Mutating a minibinder against a cyanobacterial LprI-like domain

This site poses a problem of mixed chemistry. On the Cyanophyceae lysozyme inhibitor LprI-like N-terminal domain-containing protein, nonpolar side chains lie among glutamates, glutamines and basic residues. A binder must cover the oily surface without stranding the polar groups around it. Our 66-residue minibinder meets it with two helices.

Target: MQKFFLAIASTTTFFTLLLTIRTFDIVASQSPTLQVAQQPNCKEPQTQMEINVCAGIEYQNADKRLNQVYQKLMPKLSAARKQKLIVAQRAWLNFRDTNCEFEMSQFEGGTMAPAAKAGCMAQLTKTRTTQLEQYIESAL

Starting binder: DDDDDDDDDDDDDENVSFFFRIATAWFRIMLKSGDLGTKDIKDLVRFASLQLRRSRASSAARAARQ

In silico complex, binder last:
């Protein structure tokens, strides 16, 4: 008889804990699903998540423009100069990434850190794009 | 008619303007939530100083092209 009472008390404790977990999961899953389909307003972001998404989009746009200009420059170069540009571009990518990690470290532990990194990445990428455009314009 | 050259300069100014708007939005969100502490104020000043430095570099580059 004592062993059956201990088993019953143990199962009711687990059942109560499982019910608590289920109600928490239901609330959490409902909120994320409703939010996923919305596009952020990057002129006036209203949340920290929207700020981070909009800053990331600004960098992605800069990266796309860089790639377009790089692809425009490459066929204008001799094979030897193409190879030198490939080496330079690889070194620049590593500089961009490591420099922006350093700049982001000033913001470590704060909610500005993702936007600060995206700002660094976007600015360096736009500057590099202008340099490549100048090679196209200056008769190579 | 060299409209293409003006577009390149506008890209640098747009980046600086965009990230000033980001800083303004961040500050308003933190004020509204009441979450502004000493670190948050330091982070705002650092971020704004970065945008000012980028703005000065853009102006110097434009002057050098004249």
């Amino acid at each position: 008889m004592q062993k059956f009472f201990l088993a019953i008390a143990s199962t009711t404790t687990f059942f109560t804990l499982l019910l608590t977990i289920r109600t928490f999961d239901i609330v959490a899953s409902q909120s994320p699903t409703l939010q996923v389909a919305q596009q952020p307003n990057c002129k006036e972001p209203q949340t920290q998540m929207e700020i981070n998404v909009c800053a990331g989009i600004e960098y992605q746009n800069a990266d796309k423009r860089l790639n377009q200009v790089y692809q425009k420059l490459m066929p204008k170069l001799s094979a030897a100069r193409k190879q030198k540009l490939i080496v330079a571009q690889r070194a620049w990518l590593n500089f961009r990434d490591t420099n922006c990690e350093f700049e982001m470290s000033q913001f470590e532990g704060g909610t500005m850190a993702p936007a600060a990194k995206a700002g660094c990445m976007a600015q360096l990428t736009k500057t590099r794009t202008t340099q490549l455009e100048q090679y196209i314009e200056s008769a190579l | 008619d060299d409209d293409d050259d003006d577009d390149d300069d506008d890209d640098d100014d747009e980046n600086v303007s965009f990230f000033f708007r980001i800083a303004t939005a961040w500050f308003r969100i933190m004020l509204k939530s009441g979450d502004l502490g000493t670190k948050d104020i330091k982070d705002l000043v650092r971020f704004a100083s970065l945008q000012l430095r980028r703005s000065r570099a853009s102006s110097a580059a434009r002057a050098a092209r004249q």

All structures and binding outcomes here are computed predictions, not measurements. Each mutant is built on, and compared with, the best design so far, called the baseline.

Mutant 1. Binder Lys39, in helix 2, hydrogen-bonds to the backbone of target Glu108 and rests against Gly109. On the matter of Lys39Leu, predicted binding suffers badly. No reliable bound arrangement emerges. Leucine's side chain cannot donate a hydrogen bond, so the binder probably loses an anchor on this target loop. Lys39 stays.

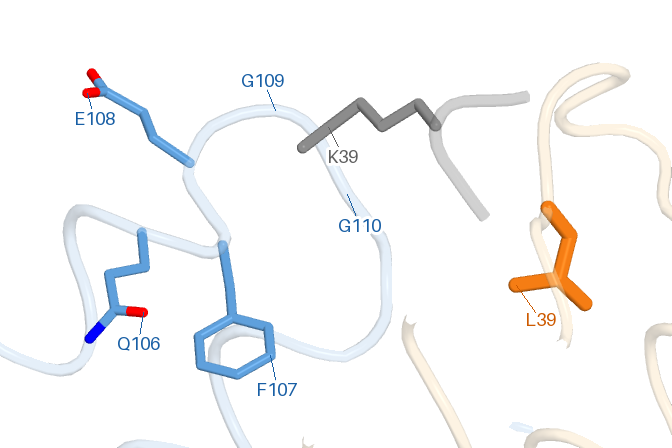
Lys39Leu laid onto the earlier pose near target Glu108 and Gly109, with the old side chain gray, the new one orange and target residues blue. The close-ups each come from a single predicted structure, whose polar contacts are dashed; the description keeps to bonds found in a majority of the models.

Mutant 2. Binder Asn15, in helix 1, hydrogen-bonds to target Gln123 and Lys126. Entry for Asn15Thr: relative to the baseline, predicted binding improves. Threonine keeps the bond and packing with Lys126 and exchanges Gln123 for Glu58, while binder Leu50 slips off target Glu103. A hydroxyl can both donate and accept, which may suit a spot between an acid and an amine. Thr15 enters the baseline.

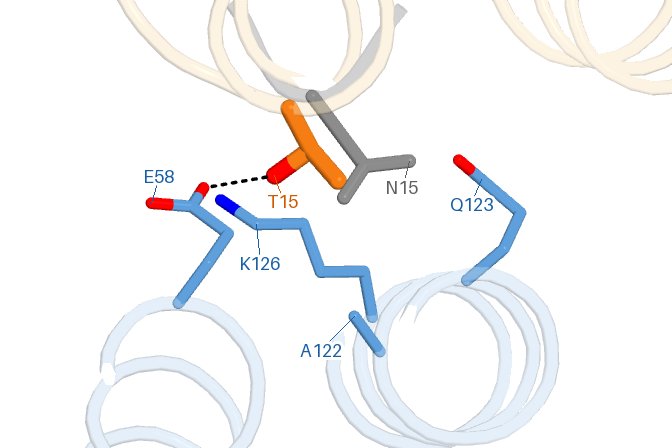
Asn15Thr with target Glu58, Gln123 and Lys126.

Mutant 3. In binder helix 1, Val16 grazes target Gln123, and Ile29 packs against target Gln46, Thr47 and Ile51. In this model, Val16Ile with Ile29Leu appears to leave the binder better at binding. Ile16 still only grazes Gln123, while Leu29 lies on Thr47 and Gln48. Binder Ala25 gains target Ile51, and binder Arg46 loses its bond to target Gln106. Repacking around position 29 is a plausible cause, but neither mutation is tested alone. Both carry forward.

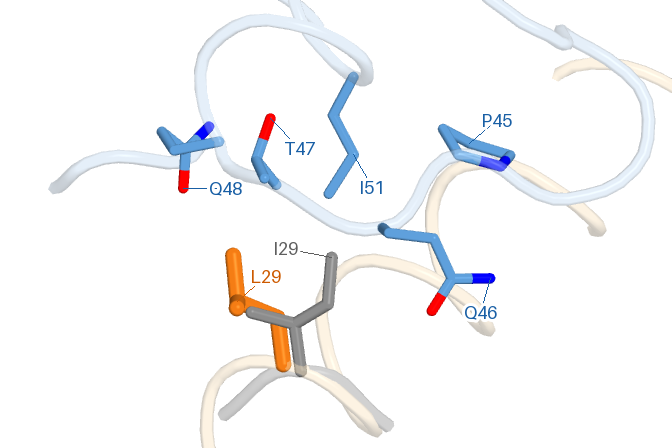
Ile29Leu with target Gln46, Thr47, Gln48 and Ile51.

Mutant 4. Binder Trp26, in helix 1, covers target Ile51 and Met112 and hydrogen-bonds to Thr111; binder Asp43, in helix 2, touches target Phe107. Two changes are made: Trp26Gln and Asp43Met. The predicted outcome for binding is a steep decline. The model cannot place the binder with confidence. Losing the broad indole ring could be costly, though the methionine may also contribute. Both are dropped.

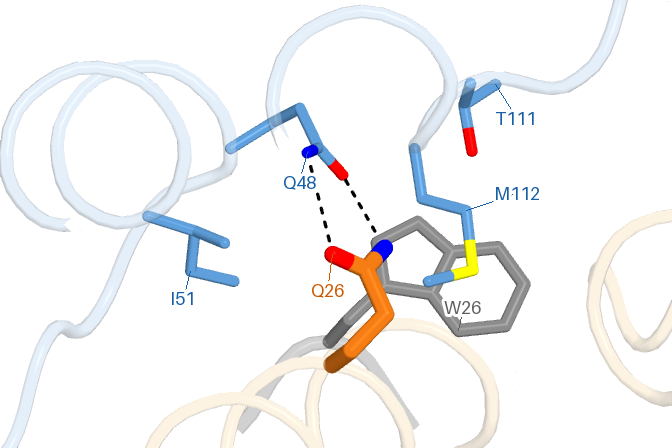
Trp26Gln with target Ile51, Thr111 and Met112.

Mutant 5. Binder Leu50, in helix 2, packs against target Glu103 and Phe107. Put simply, Leu50Tyr is predicted to make the binder stick far less tightly. Tyrosine hydrogen-bonds to Glu103 and Gln123 and reaches Met104, but leaves Phe107, and binder Thr15 loses target Glu58. The larger ring seems to disturb the fit more than its new bonds can repay. Leu50 remains.

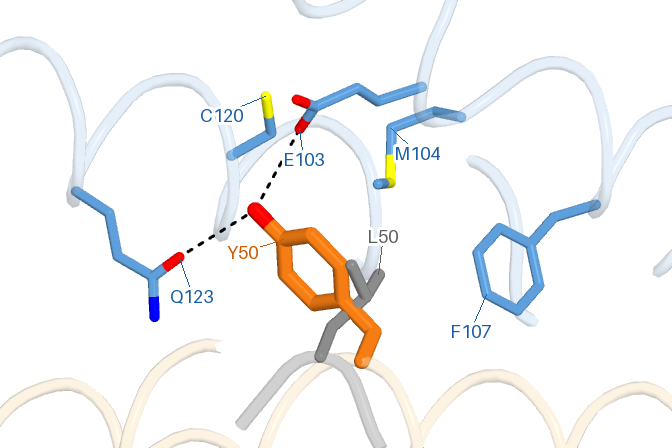
Leu50Tyr with target Glu103, Met104, Phe107 and Gln123.

Mutant 6. In binder helix 2, Arg46 lies against target Gln106 and Phe107, and Phe47 against target Phe107, Met112 and Ala116. Arg46His and Phe47Met, applied together, yield a much looser binder in the prediction. No dependable complex is found. Flexible methionine may fill the nonpolar patch less well than a flat ring, but its effect cannot be separated from the histidine's. Neither is kept.

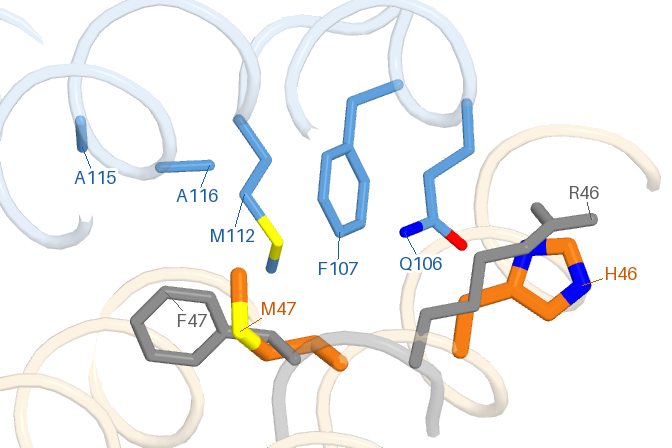
Phe47Met and Arg46His with target Gln106, Phe107, Met112 and Ala116.

Mutant 7. In the acidic stretch of binder helix 1, Asp8 sits near the like charge of target Glu133, and Asp12 brushes target Gln123 and Lys126. On the matter of Asp8Ala with Asp12Leu, modelled binding improves. Ala8 lightly touches Thr130 and Glu133, and Leu12 packs against Gln123. Binder Thr15 adds packing on target Glu58, although binder Asp5 now approaches target Glu137. Reduced repulsion, added packing or both could explain the gain. The pair joins the baseline.

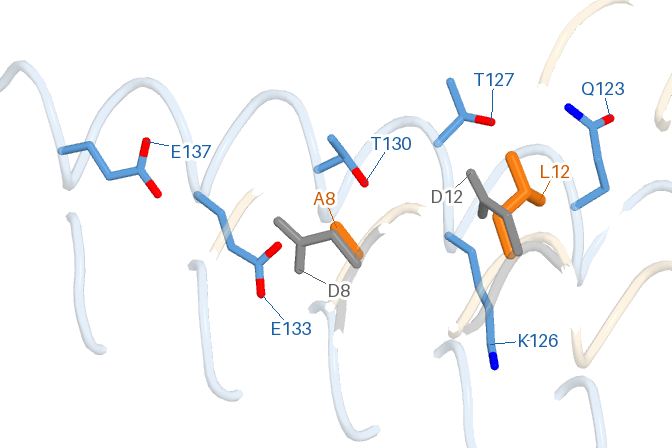
Asp12Leu and Asp8Ala with target Gln123, Lys126, Thr130 and Glu133.

Mutant 8. Binder Ala25, in helix 1, nestles against target Pro45 and Ile51. Entry for Ala25Arg: against the baseline, predicted binding deteriorates. Arginine hydrogen-bonds to Gln46 and the Pro45 backbone but gives up Ile51. Binder Trp26 also leaves Ile51, gaining a bond to target Gln48. A small side chain probably lets the helix sit closer to this nonpolar spot. Ala25 stays.

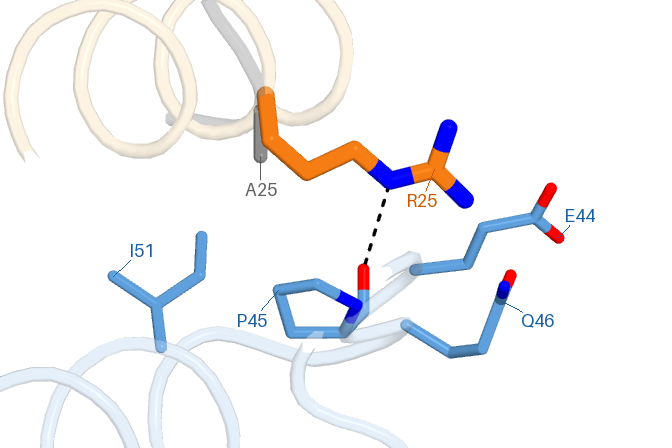
Ala25Arg with target Pro45, Gln46 and Ile51.

Mutant 9. Binder Asp4, early in helix 1, skims target Glu133, while binder Thr15 bridges target Glu58 and Lys126. In this model, Asp4Arg with Thr15Lys appears to leave the binder much worse at binding. Neither new residue holds a steady contact. Binder Asp11 loses its backbone bond to target Lys126, and binder Leu12 leaves target Gln123. The broken bridge is the likelier cause, though this pair cannot establish that. Both are discarded.

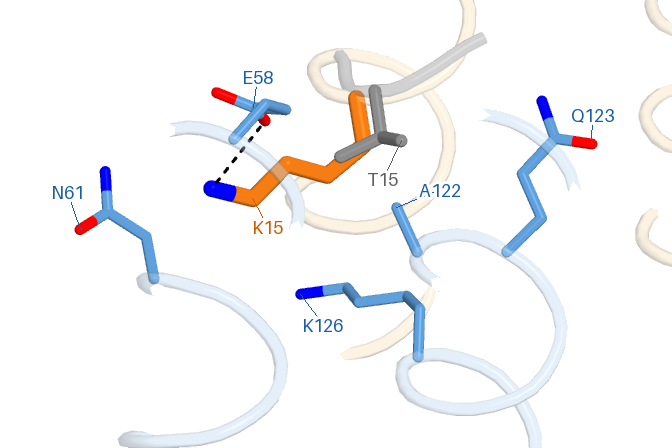
Thr15Lys with target Glu58, Gln123 and Lys126.

Mutant 10. Binder Trp26 spans target Ile51, Thr111 and Met112, whereas binder Gln51, in helix 2, has no lasting target contact. The changes are Trp26Gln and Gln51Leu. The expected outcome for binding is a decline. Gln26 still touches Ile51 and Met112 but bonds to Gln48 instead of Thr111; Leu51 just reaches target Gln123. Both mutants carrying Gln26 lose ground, suggesting that the large ring matters, although neither isolates it. The baseline stands.

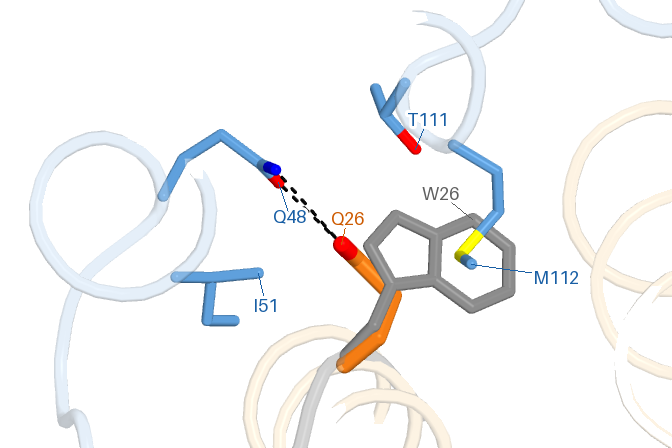
Trp26Gln with target Gln48, Ile51, Thr111 and Met112.

Mutant 11. Binder Asp1, at the chain's tip, has no steady target partner, and binder Asp4 skims target Glu133. Put simply, Asp1Ser with Asp4Ile is predicted to make the binder stick about as before. Ser1 stays free, while Ile4 packs against Glu133. A contact this peripheral seems worth little. Neither is adopted.

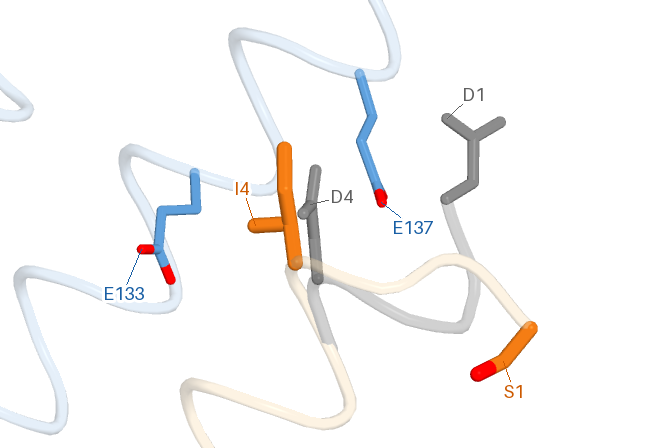
Asp4Ile and Asp1Ser with target Glu133 and Glu137.

Mutant 12. Binder Thr15 both hydrogen-bonds to and packs against target Glu58 and Lys126. Thr15Lys, applied alone, yields a far looser binder by prediction. Lysine only brushes Lys126, and binder Asp11 and Leu12 again lose their holds on target Lys126 and Gln123. This mutation is therefore enough to account for mutant 9. Lysine is probably too long here and repelled by Lys126, despite the nearby acid. Thr15 remains.

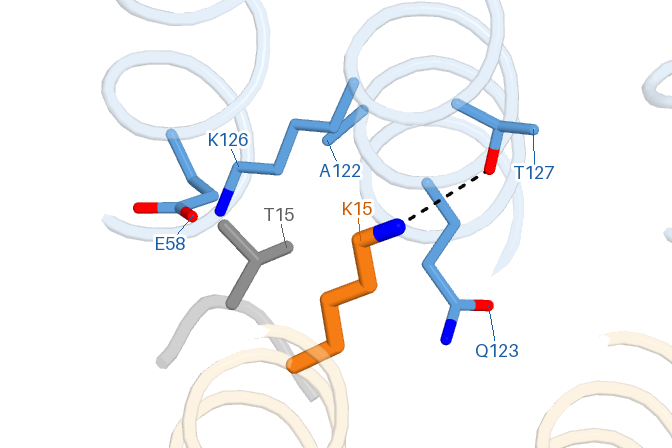
Thr15Lys with target Glu58, Gln123 and Lys126.

Mutant 13. Binder Asp4 has only its faint contact with target Glu133, and binder Leu44, in helix 2, has no steady target contact. On the matter of Asp4Glu with Leu44Val, predicted binding suffers. Glu4 makes no lasting contact, Val44 grazes target Met112, and binder Phe18 gains target Ala55. These shifts do not explain the loss, though valine's poorer helix propensity might contribute. Both are dropped.

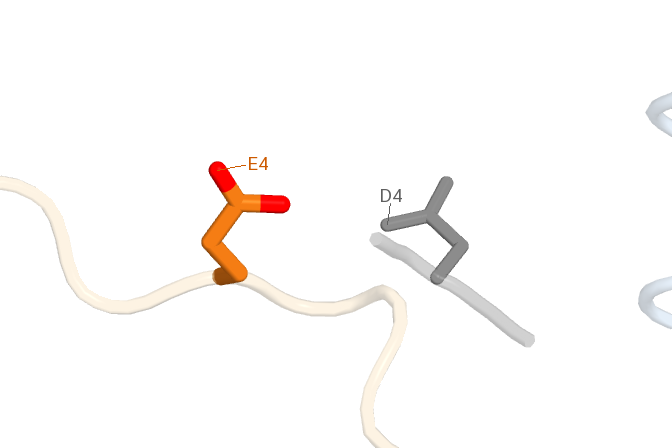
Asp4Glu with the old binder laid onto the new pose and no target residue near enough to draw.

Mutant 14. Binder Asp1 lies in the terminal loop without a regular target contact. Entry for Asp1Ser: relative to the baseline, predicted binding persists essentially unchanged. Serine finds no partner either, so this charge appears unimportant, in line with mutant 11. The baseline keeps Asp1.

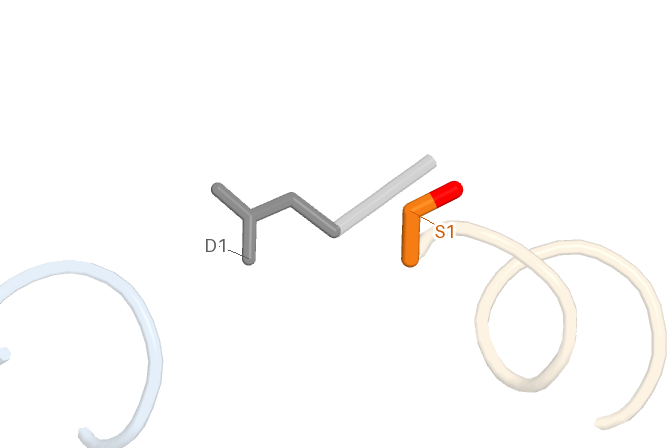
Asp1Ser with the old binder laid onto the new pose and no target residue within drawing range.

Mutant 15. Binder Met30, in helix 1, lightly touches target Gln48 and Thr111. In this model, Met30Leu appears to leave the binder no better or worse at binding. Leucine makes no steady contact, and binder Trp26 loses its packing on target Ile51. Methionine's contacts seem marginal, and losing Ile51 there need not be costly by itself. Met30 stays.

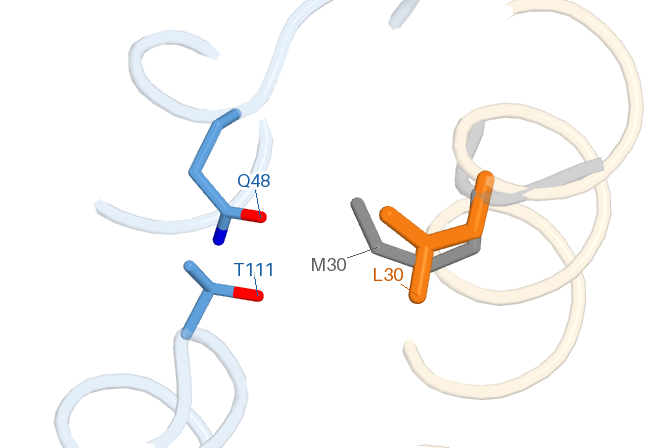
Met30Leu with target Gln48 and Thr111.

Mutant 16. Binder Arg46 hydrogen-bonds to the backbone of target Gln106 and lies on Phe107. A change is made: Arg46Ala. The predicted outcome for binding is no real change. Alanine retains Phe107 without the hydrogen bond, and binder Phe18 gains target Ala55. Arginine thus looks dispensable, which points toward Phe47Met in mutant 6, although histidine could do harm of its own. The mutation is not adopted.

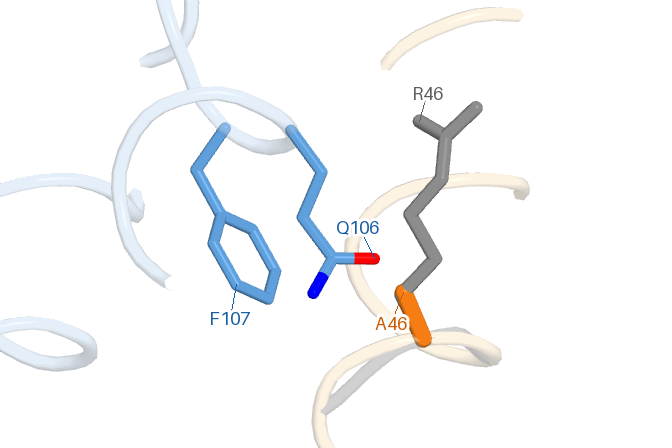
Arg46Ala with target Gln106 and Phe107.

The best design overall is mutant 7, carrying Asp8Ala, Asp12Leu, Asn15Thr, Val16Ile and Ile29Leu. Its interface is modelled with confidence, and it is predicted to bind far better than the starting design.

Final binder: DDDDDDDADDDLDETISFFFRIATAWFRLMLKSGDLGTKDIKDLVRFASLQLRRSRASSAARAARQ

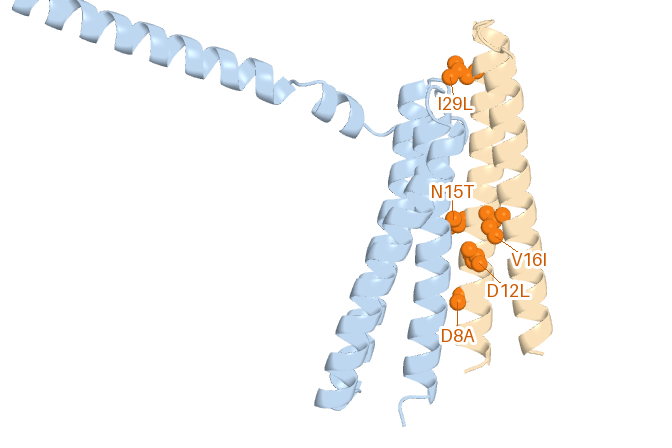
The final complex, with the target pale blue, the binder pale orange and side chains that differ from the start as orange spheres.

The predictions favor a binder with a small hydroxyl side chain at 15, between target Glu58 and Lys126, and a donor such as Lys39 for the backbone of target Glu108. They favor compact nonpolar residues, Ala25 against target Pro45 and Ile51 and Leu50 against target Phe107. Paired mutations also support the binder's aromatic Trp26 and Phe47 around target Met112, Leu29 beside target Thr47 and Gln48, and uncharged residues at 8 and 12.

Other contacts persist without being tested: binder Phe18 and Phe19 pack near target Glu58, and binder Asp11 and Arg54 form salt bridges with target Arg65 and Glu103, respectively. Binder positions 1, 30 and 46 tolerate the single mutations tried. The predictions disfavor lysine at 15, leucine at 39, and bulky polar groups at 25 or 50, even when those groups add hydrogen bonds.